The binder covers a surface of UPF0250 protein MB2181_01435, from Nitrosomonadales, where a helix lies beside a group of strands. Aromatic and aliphatic side chains sit there among charged and polar ones. The binder is a 122-residue nanobody with three variable loops, CDR1 to CDR3, and each chain is numbered sequentially rather than by an antibody scheme. All structures and outcomes here are model predictions, not experimental measurements.

Target sequence: MAIDPSETLIEFPCEFPIKVIGIVSEQYTDNIVRIIQKHAPNFSTDFLDMKESNQGTYISLTCNIYVTSKVQLDNLYKDLSSYPETKFVL

Starting design: EVQLQASGGGFVQPGGSLRLSCAASGSISAIRLIGWFRQAPGKEREFVSAIQSFGVGISYYADSVKGRFTISRDNSKNTVYLQMNSLRAEDTATYYCAPVDESIFDGGYPYWGQGTQVTVSS

Computed backbone of the complex, before any changes:
């Protein structure tokens, strides 16, 4: 994996905010939490804020996640983005 | 603070190619997800493609452009590109680039700019 020089500005460990935008469903938040916990086991809904879109079609989850390495963070983004109900991960 | 400017539009025949550029006024890594949108006259603006400015650069595509369009970035030039191949008449639109976050869905993003015109016609 080539390291992008601009990414060296992230200093680990840190609290890193990730925003997950997806389709509103009853299982969506629980499934996103489970994916995050696979990579960061201490994560809970205490570190999560949610906001629905004006039309109620999308939900935005802002997840403040303690990360200790670039590899952990990259793998977390890949798993969140691969989840079928995820539209975007920021 | 970081502003995005789309360019590279033009006239092209069906089946042709164009490459659009989205140039940032600063580091594109300050904008986590940068995307392309398009709007034809009388239609709503629609999502085309997006790329993360960091990491492995996860990319997103609308179903209508998958396999024909490729998004990429060059962080050293603070620019995101949209390579459009196998162009069709229905790709005719003004193309815009913008940060992608929830404000796009809430109608709260006002900084679309003038965009760049792509016209596909024989």
């Amino acid at each position: 994996m080539a390291i992008d020089p601009s990414e060296t500005l992230i200093e680990f460990p840190c609290e890193f905010p990730i925003k997950v935008i997806g389709i509103v469903s009853e299982q969506y938040t629980d499934n996103i939490v489970r994916i995050i916990q696979k990579h960061a086991p201490n994560f809970s809904t205490d570190f999560l804020d949610m906001k629905e879109s004006n039309q109620g079609t999308y939900i935005s989850l802002t997840c403040n996640i303690y990360v200790t390495s670039k590899v952990q963070l990259d793998n977390l983004y890949k798993d969140l983005s691969s989840y079928p109900e995820t539209k975007f991960v920021l | 603070e970081v502003q995005l400017q789309a360019s590279g539009g033009g006239f092209v025949q069906p089946g042709g190619s164009l490459r659009l550029s989205c140039a940032a006024s600063g580091s594109i890594s300050a904008i986590r997800l940068i995307g392309w949108f398009r709007q034809a006259p009388g239609k709503e603006r629609e999502f085309v493609s997006a790329i993360q400015s960091f990491g492995v650069g996860i990319s997103y595509y609308a179903d209508s452009v998958k396999g024909r369009f490729t998004i990429s970035r060059d962080n050293s030039k603070n620019t995101v590109y949209l390579q459009m191949n196998s162009l069709r008449a229905e790709d005719t639109a003004t193309y815009y680039c913008a940060p992608v976050d929830e404000s796009i869905f809430d109608g709260g993003y006002p900084y679309w700019g003038q965009g760049t015109q792509v016209t596909v016609s024989s």

Each trial edits the binder in the best design so far, initially the starting design, and is compared with it.

## Trial 1: Position 29

Problem: Binder Ser29, in CDR1, has no stable contact with the target. What does S29G do?

Solution: The edit is predicted to be neutral and is not kept. Gly29 only grazes target Ser6, and the lost hydroxyl apparently contributes little.

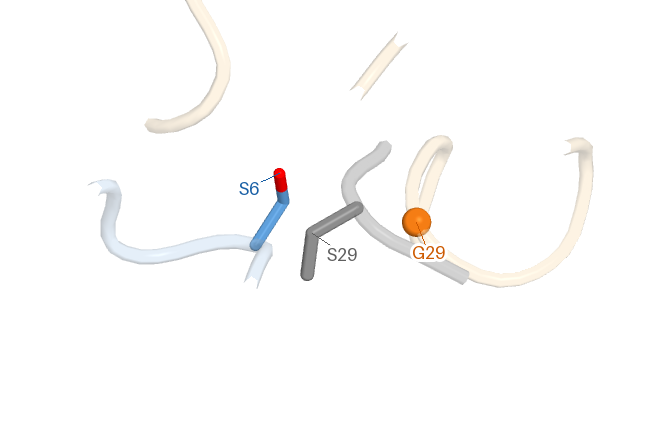
S29G near target Ser6, with the old side chain in gray, the new one in orange and target residues in blue. The close-ups each come from a single predicted structure, whose polar contacts are dashed; the text follows the consensus of the predictions, so the two can differ.

## Trial 2: Position 29 again

Problem: How does S29N, which puts an amide at the same unengaged position, compare?

Solution: Predicted affinity is about unchanged, so Ser29 stays. Asn29 brushes target Ser6 and Leu9, probably too lightly to matter.

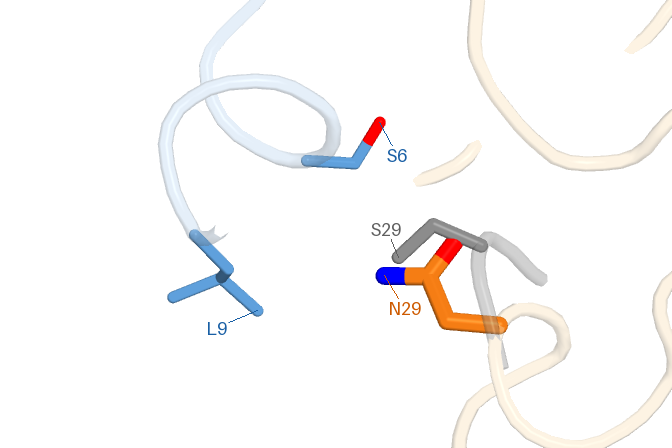
S29N with target Ser6 and Leu9.

## Trial 3: Positions 33 and 55

Problem: Binder Leu33, in CDR1, rests against target Phe88 and Leu90, while Gly55, in CDR2, skims target Asp74. What follows from L33I + G55F?

Solution: The pair is predicted to be deleterious and is dropped. Phe55 reaches target Ile10, Phe16, Leu73 and Tyr77, but Ile33 loses target Phe88. Binder Phe54 and Ile58 also leave target Tyr77, and binder Gln52 loses a backbone hydrogen bond to the target. The new ring may displace useful contacts, though either edit could be responsible.

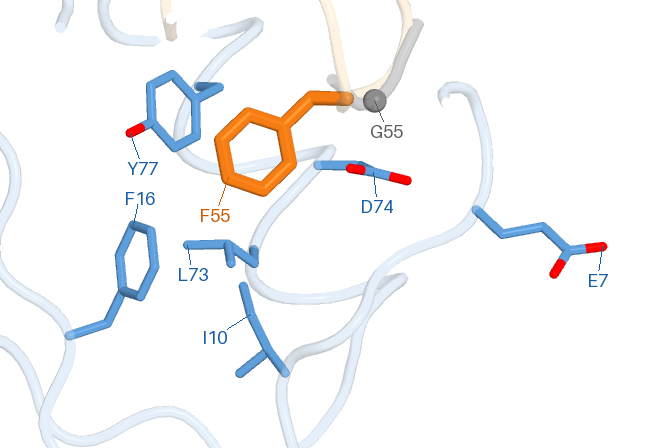
G55F with target Glu7, Ile10, Phe16, Leu73, Asp74 and Tyr77.

## Trial 4: Positions 53 and 54

Problem: In CDR2, binder Ser53 makes no lasting contact, and Phe54 lies against target Tyr77. How does S53V + F54R fare?

Solution: This variant is inferior by the score and is set aside. Its placement on the target is too uncertain to read contacts from. Replacing an aromatic partner of target Tyr77 with a charged chain may hurt, but the edits are not separated.

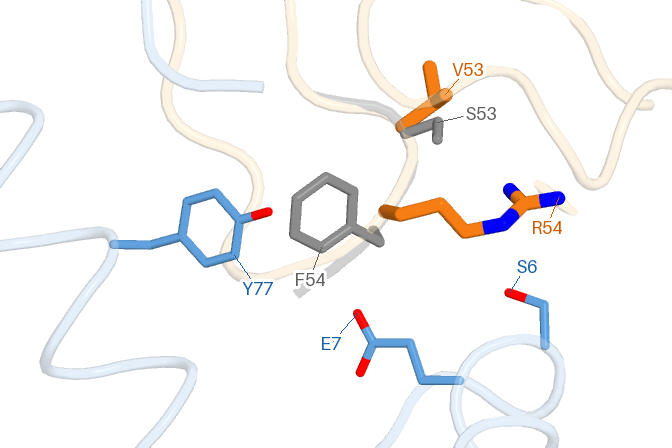
S53V + F54R laid onto the earlier design's pose, with target Ser6, Glu7 and Tyr77.

## Trial 5: Position 52

Problem: Binder Gln52, in CDR2, hydrogen-bonds to the backbone of target Val89. What happens with Q52L?

Solution: Predicted affinity increases, and this becomes the best design so far. Leu52 packs against target Tyr77 and Leu90, and binder Phe54 gains target Phe16. Burying nonpolar surface between helix and strands seems to outweigh losing both the glutamine's hydrogen bond and one from binder Tyr60 to target Ser81.

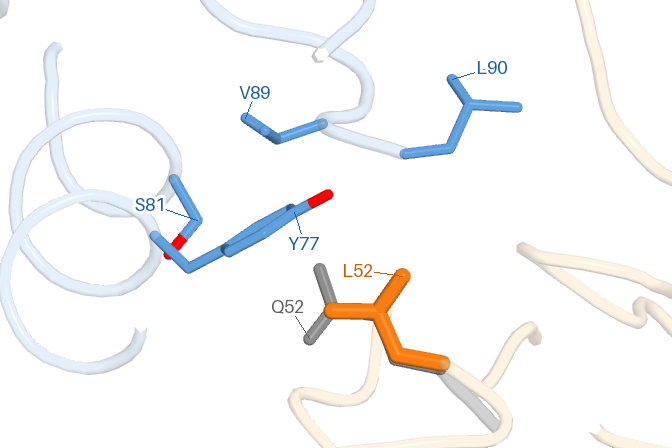
Q52L with target Tyr77, Ser81, Val89 and Leu90.

## Trial 6: Position 54

Problem: Binder Phe54 now touches target Phe16 and Tyr77. What is the effect of F54L?

Solution: The edit is predicted to be severely damaging and is rejected. Leu54 holds no stable contact, and the binder shifts on the target. Greasiness alone seems insufficient here, as the two target rings probably need a broad, flat partner.

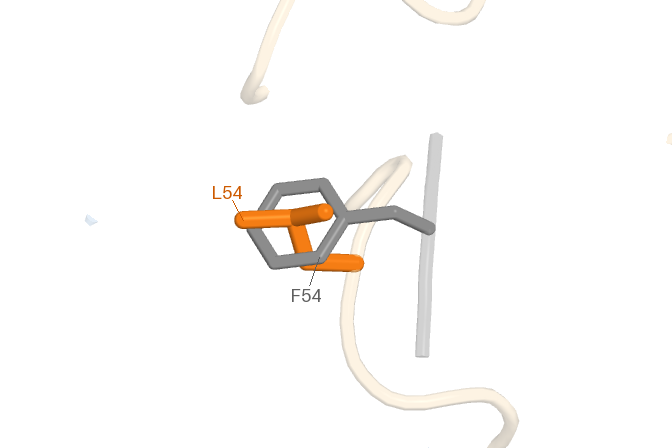
F54L, with the old binder laid onto the new pose and no target residue close enough to draw.

## Trial 7: Position 52 again

Problem: Binder Leu52 sits against target Tyr77 and Leu90. How does L52V compare?

Solution: Predicted affinity decreases sharply, so Leu52 stays. Val52 loses both partners, the binder shifts, and binder Phe54 and Leu33 come away from their aromatic neighbors on the target. New CDR3 contacts, including a salt bridge to target Lys51, do not compensate. Valine is probably too short to reach target Tyr77.

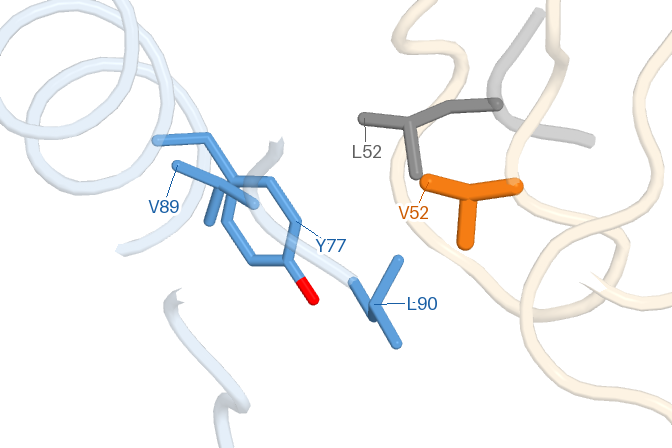
L52V with target Tyr77, Val89 and Leu90.

## Trial 8: Positions 29 and 55

Problem: Binder Ser29 has no regular partner, and Gly55 lightly touches target Glu7 and Asp74. What does S29A + G55T do?

Solution: The pair is predicted to be tolerated, with no clear gain, and is not kept. Ala29 remains unengaged. Thr55 hydrogen-bonds to target Asp74 and meets Tyr77, while binder Val56 also reaches target Asp74. The new bond may merely replace one with water.

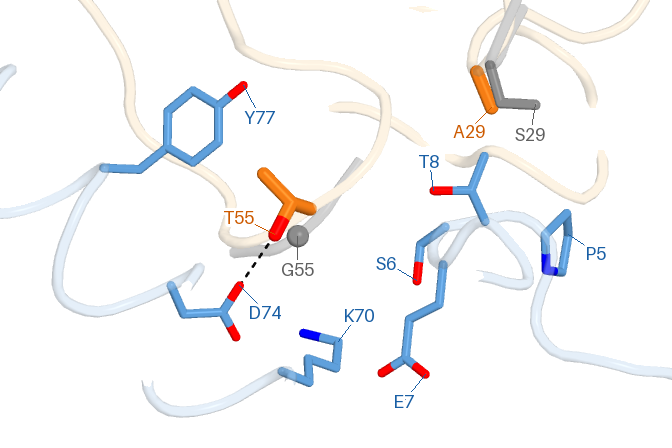
S29A + G55T with target residues including Ser6, Glu7, Asp74 and Tyr77.

## Trial 9: Positions 52 and 106

Problem: Binder Leu52 contacts target Tyr77 and Leu90, and Asp106, in CDR3, leans on target Asn54. What comes of L52R + D106G?

Solution: The result is level by the score, and neither edit is carried forward. Arg52 keeps target Tyr77 and forms a salt bridge with Asp74, while Gly106 loses contact. Arginine's long chain plausibly supplies the reach that valine lacks, although a gain from one edit could mask a loss from the other.

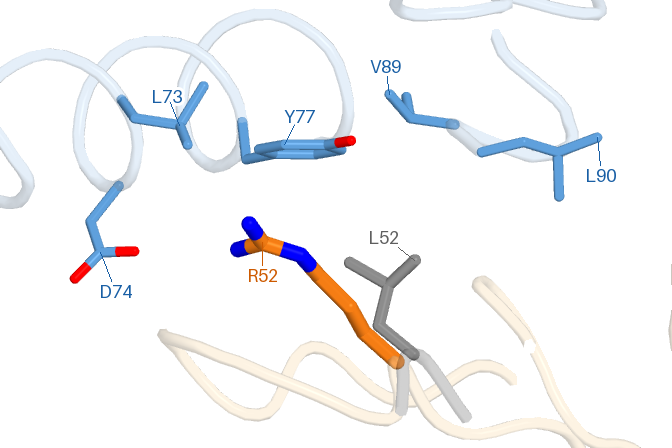
L52R with target Leu73, Asp74, Tyr77, Val89 and Leu90.

## Trial 10: Positions 53 and 106

Problem: Binder Ser53 just brushes target Ser6, and binder Asp106 rests on target Asn54. How does S53T + D106N fare?

Solution: The pair is predicted to be advantageous, and both edits enter the best design so far. Thr53 has no stable contact. Asn106 packs against target Ser53 and Asn54 and hydrogen-bonds to the latter's backbone. Nearby, binder Glu102, Ile104 and Phe105 gain target Ile21, Phe88 and Lys87, respectively. A neutral amide may seat CDR3 more snugly, but the credit cannot be assigned to either edit alone.

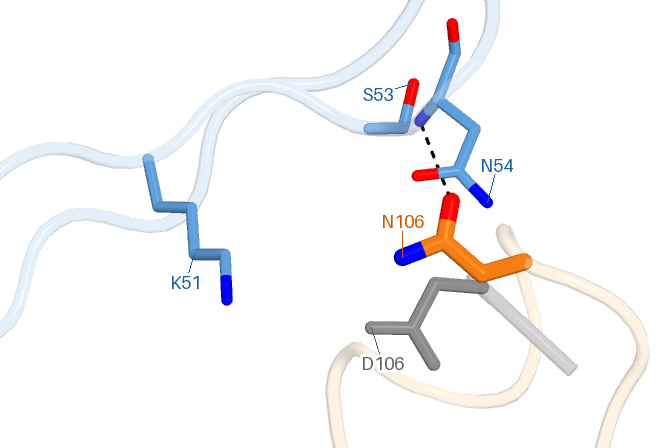
D106N with target Lys51, Ser53 and Asn54.

## Trial 11: Position 33

Problem: Binder Leu33 spans target Phe88 and Leu90. What happens with L33V?

Solution: The variant is inferior by the score, and Leu33 remains. Val33 keeps only target Leu90, which binder Arg32 and Leu52 both lose, and new hydrogen bonds elsewhere do not make up the difference. Valine and isoleucine both branch next to the backbone and both miss target Phe88, suggesting that leucine's shape matters.

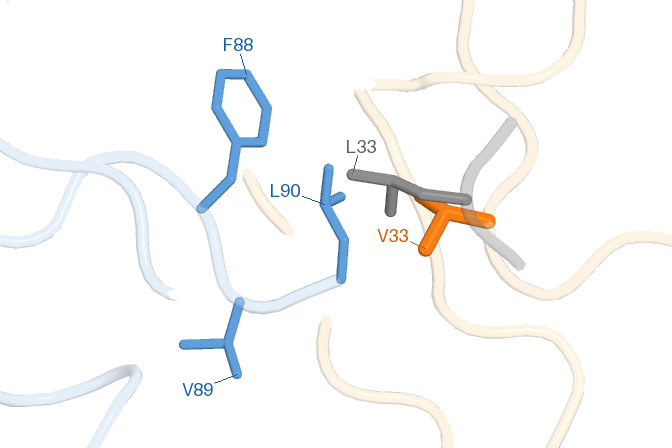
L33V with target Phe88, Val89 and Leu90.

## Trial 12: Position 34

Problem: Binder Ile34, in CDR1, has no consistent target contact. What is the effect of I34V?

Solution: The edit is predicted to be neutral and is not adopted. Val34 likewise stays clear of the target, so the missing methyl group probably matters little to the interface.

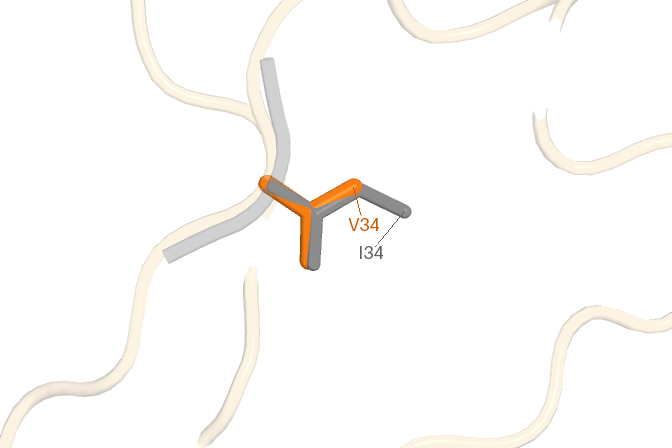
I34V, with no target residue close enough to draw.

## Trial 13: Position 57

Problem: Binder Gly57, in CDR2, has no lasting hold on the target. What does G57I do?

Solution: The edit is predicted to be beneficial and joins the best design so far. Ile57 makes no stable contact either. Binder Tyr60 trades target Ser81 for Lys87, binder Leu52 loses target Leu90, and binder Arg32 loses a hydrogen bond to target Tyr77. These contacts do not explain the gain, though replacing flexible glycine might steady the loop.

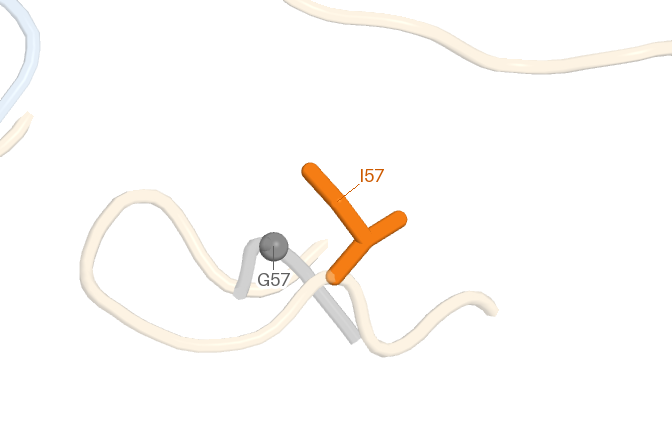
G57I, with no target residue near enough to be shown.

## Trial 14: Positions 32 and 56

Problem: Binder Arg32, in CDR1, lies against target Phe16 and Leu90 and hydrogen-bonds to the backbone of Pro17. Binder Val56, in CDR2, touches target Asp74 and Lys78, with its own backbone hydrogen-bonded to Asp74. How does R32M + V56I compare?

Solution: Predicted affinity decreases, and the pair is discarded. Met32 retains only target Leu90, while Ile56 keeps its packing but not its hydrogen bond. Methionine cannot replace arginine as a hydrogen-bond donor, but either edit may contribute to the loss.

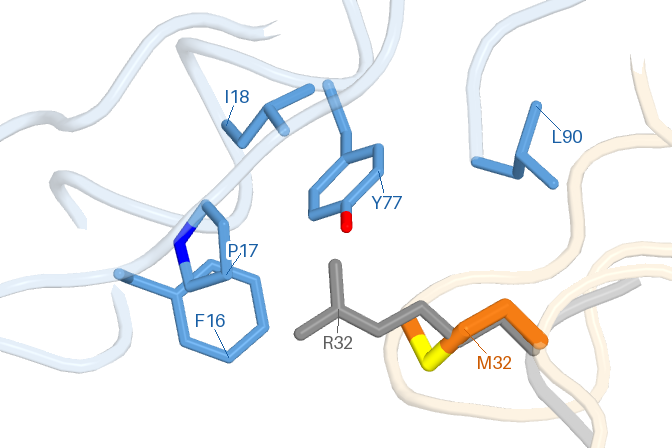
R32M with target Phe16, Pro17, Ile18, Tyr77 and Leu90.

## Trial 15: Positions 32 and 55

Problem: Binder Arg32 engages target Phe16, Pro17 and Leu90, while Gly55 grazes target Asp74. What follows from R32D + G55Y?

Solution: The pair is predicted to be strongly deleterious and is not kept. Asp32 holds only target Leu90. Tyr55 packs against target Ile10, Leu73, Asp74 and Tyr77, and hydrogen-bonds to Asp74 and the backbone of Lys70. However, binder Phe54 leaves target Tyr77, and binder Val56 loses its packing. Both the missing arginine and crowding by the new ring are plausible causes.

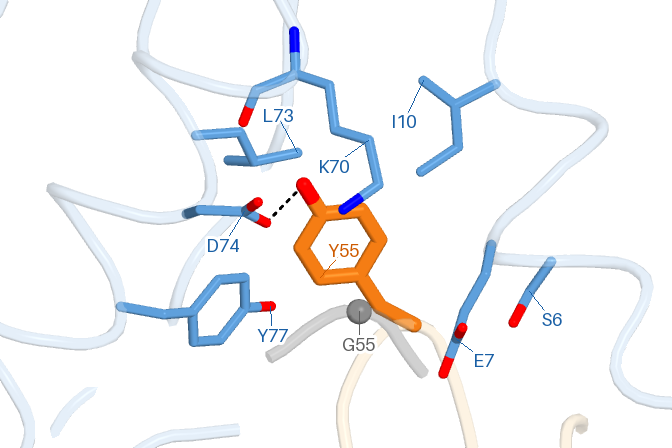
G55Y with target residues including Ile10, Lys70, Leu73, Asp74 and Tyr77.

## Trial 16: Position 32

Problem: With binder Arg32 still contacting target Phe16, Pro17 and Leu90, what does R32Y do alone?

Solution: Predicted affinity decreases steeply, so Arg32 stays. Like methionine and aspartate, Tyr32 keeps target Leu90 but loses Phe16 and the bond to Pro17. This single edit suggests that the site needs arginine's combination of a long, flexible chain and a hydrogen-donating tip.

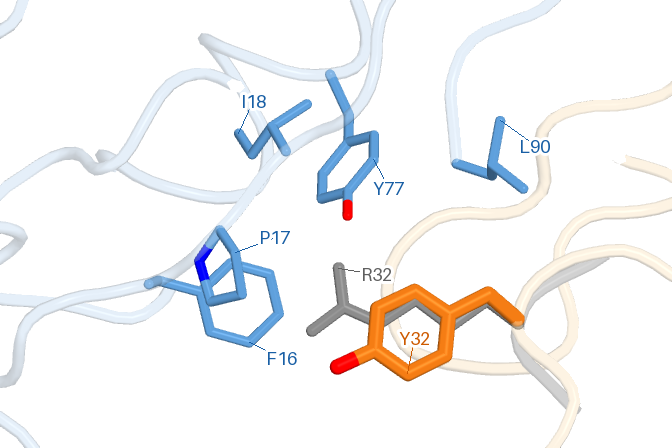
R32Y with target Phe16, Pro17, Ile18, Tyr77 and Leu90.

## The final design

The best design overall carries Q52L + S53T + G57I + D106N. It is far superior to the start by the score, and its interface is predicted with confidence.

Final design: EVQLQASGGGFVQPGGSLRLSCAASGSISAIRLIGWFRQAPGKEREFVSAILTFGVIISYYADSVKGRFTISRDNSKNTVYLQMNSLRAEDTATYYCAPVDESIFNGGYPYWGQGTQVTVSS

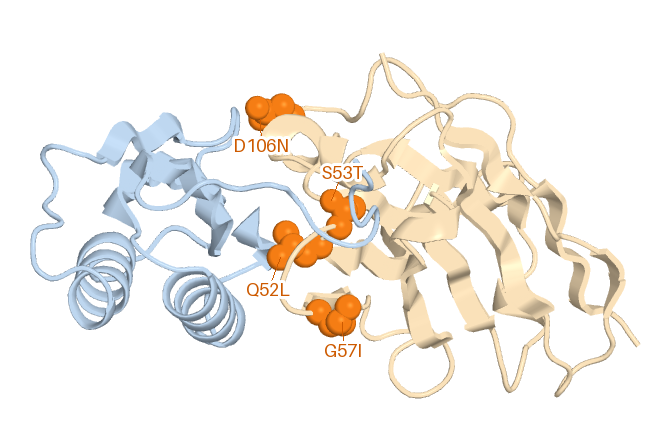
The final complex, with the target in pale blue, the binder in pale orange and side chains that differ from the start as orange spheres.

## What this target wants

The predictions favor close packing around target Phe16, Tyr77, Phe88 and Leu90. On the binder, that means arginine at 32, which also bonds to the backbone of target Pro17, leucine at 33 and phenylalanine at 54. Position 52 appears to need enough length to reach target Tyr77: leucine serves, and arginine is tolerated in a paired edit.

The predictions also favor isoleucine at binder position 57, for unclear reasons, and Thr53 together with Asn106. Binder Tyr60 and Phe105 help cover target Phe88, and binder Glu102 pairs with target Lys19, though no trial edits them. The changes tried at binder positions 29 and 34 make little difference.

The predictions argue against replacing binder Arg32 or Phe54, and against valine at 33 or 52. Large rings at 55 also call for caution, although they appear only in paired edits: their many new contacts come with the loss of binder Phe54's hold on target Tyr77.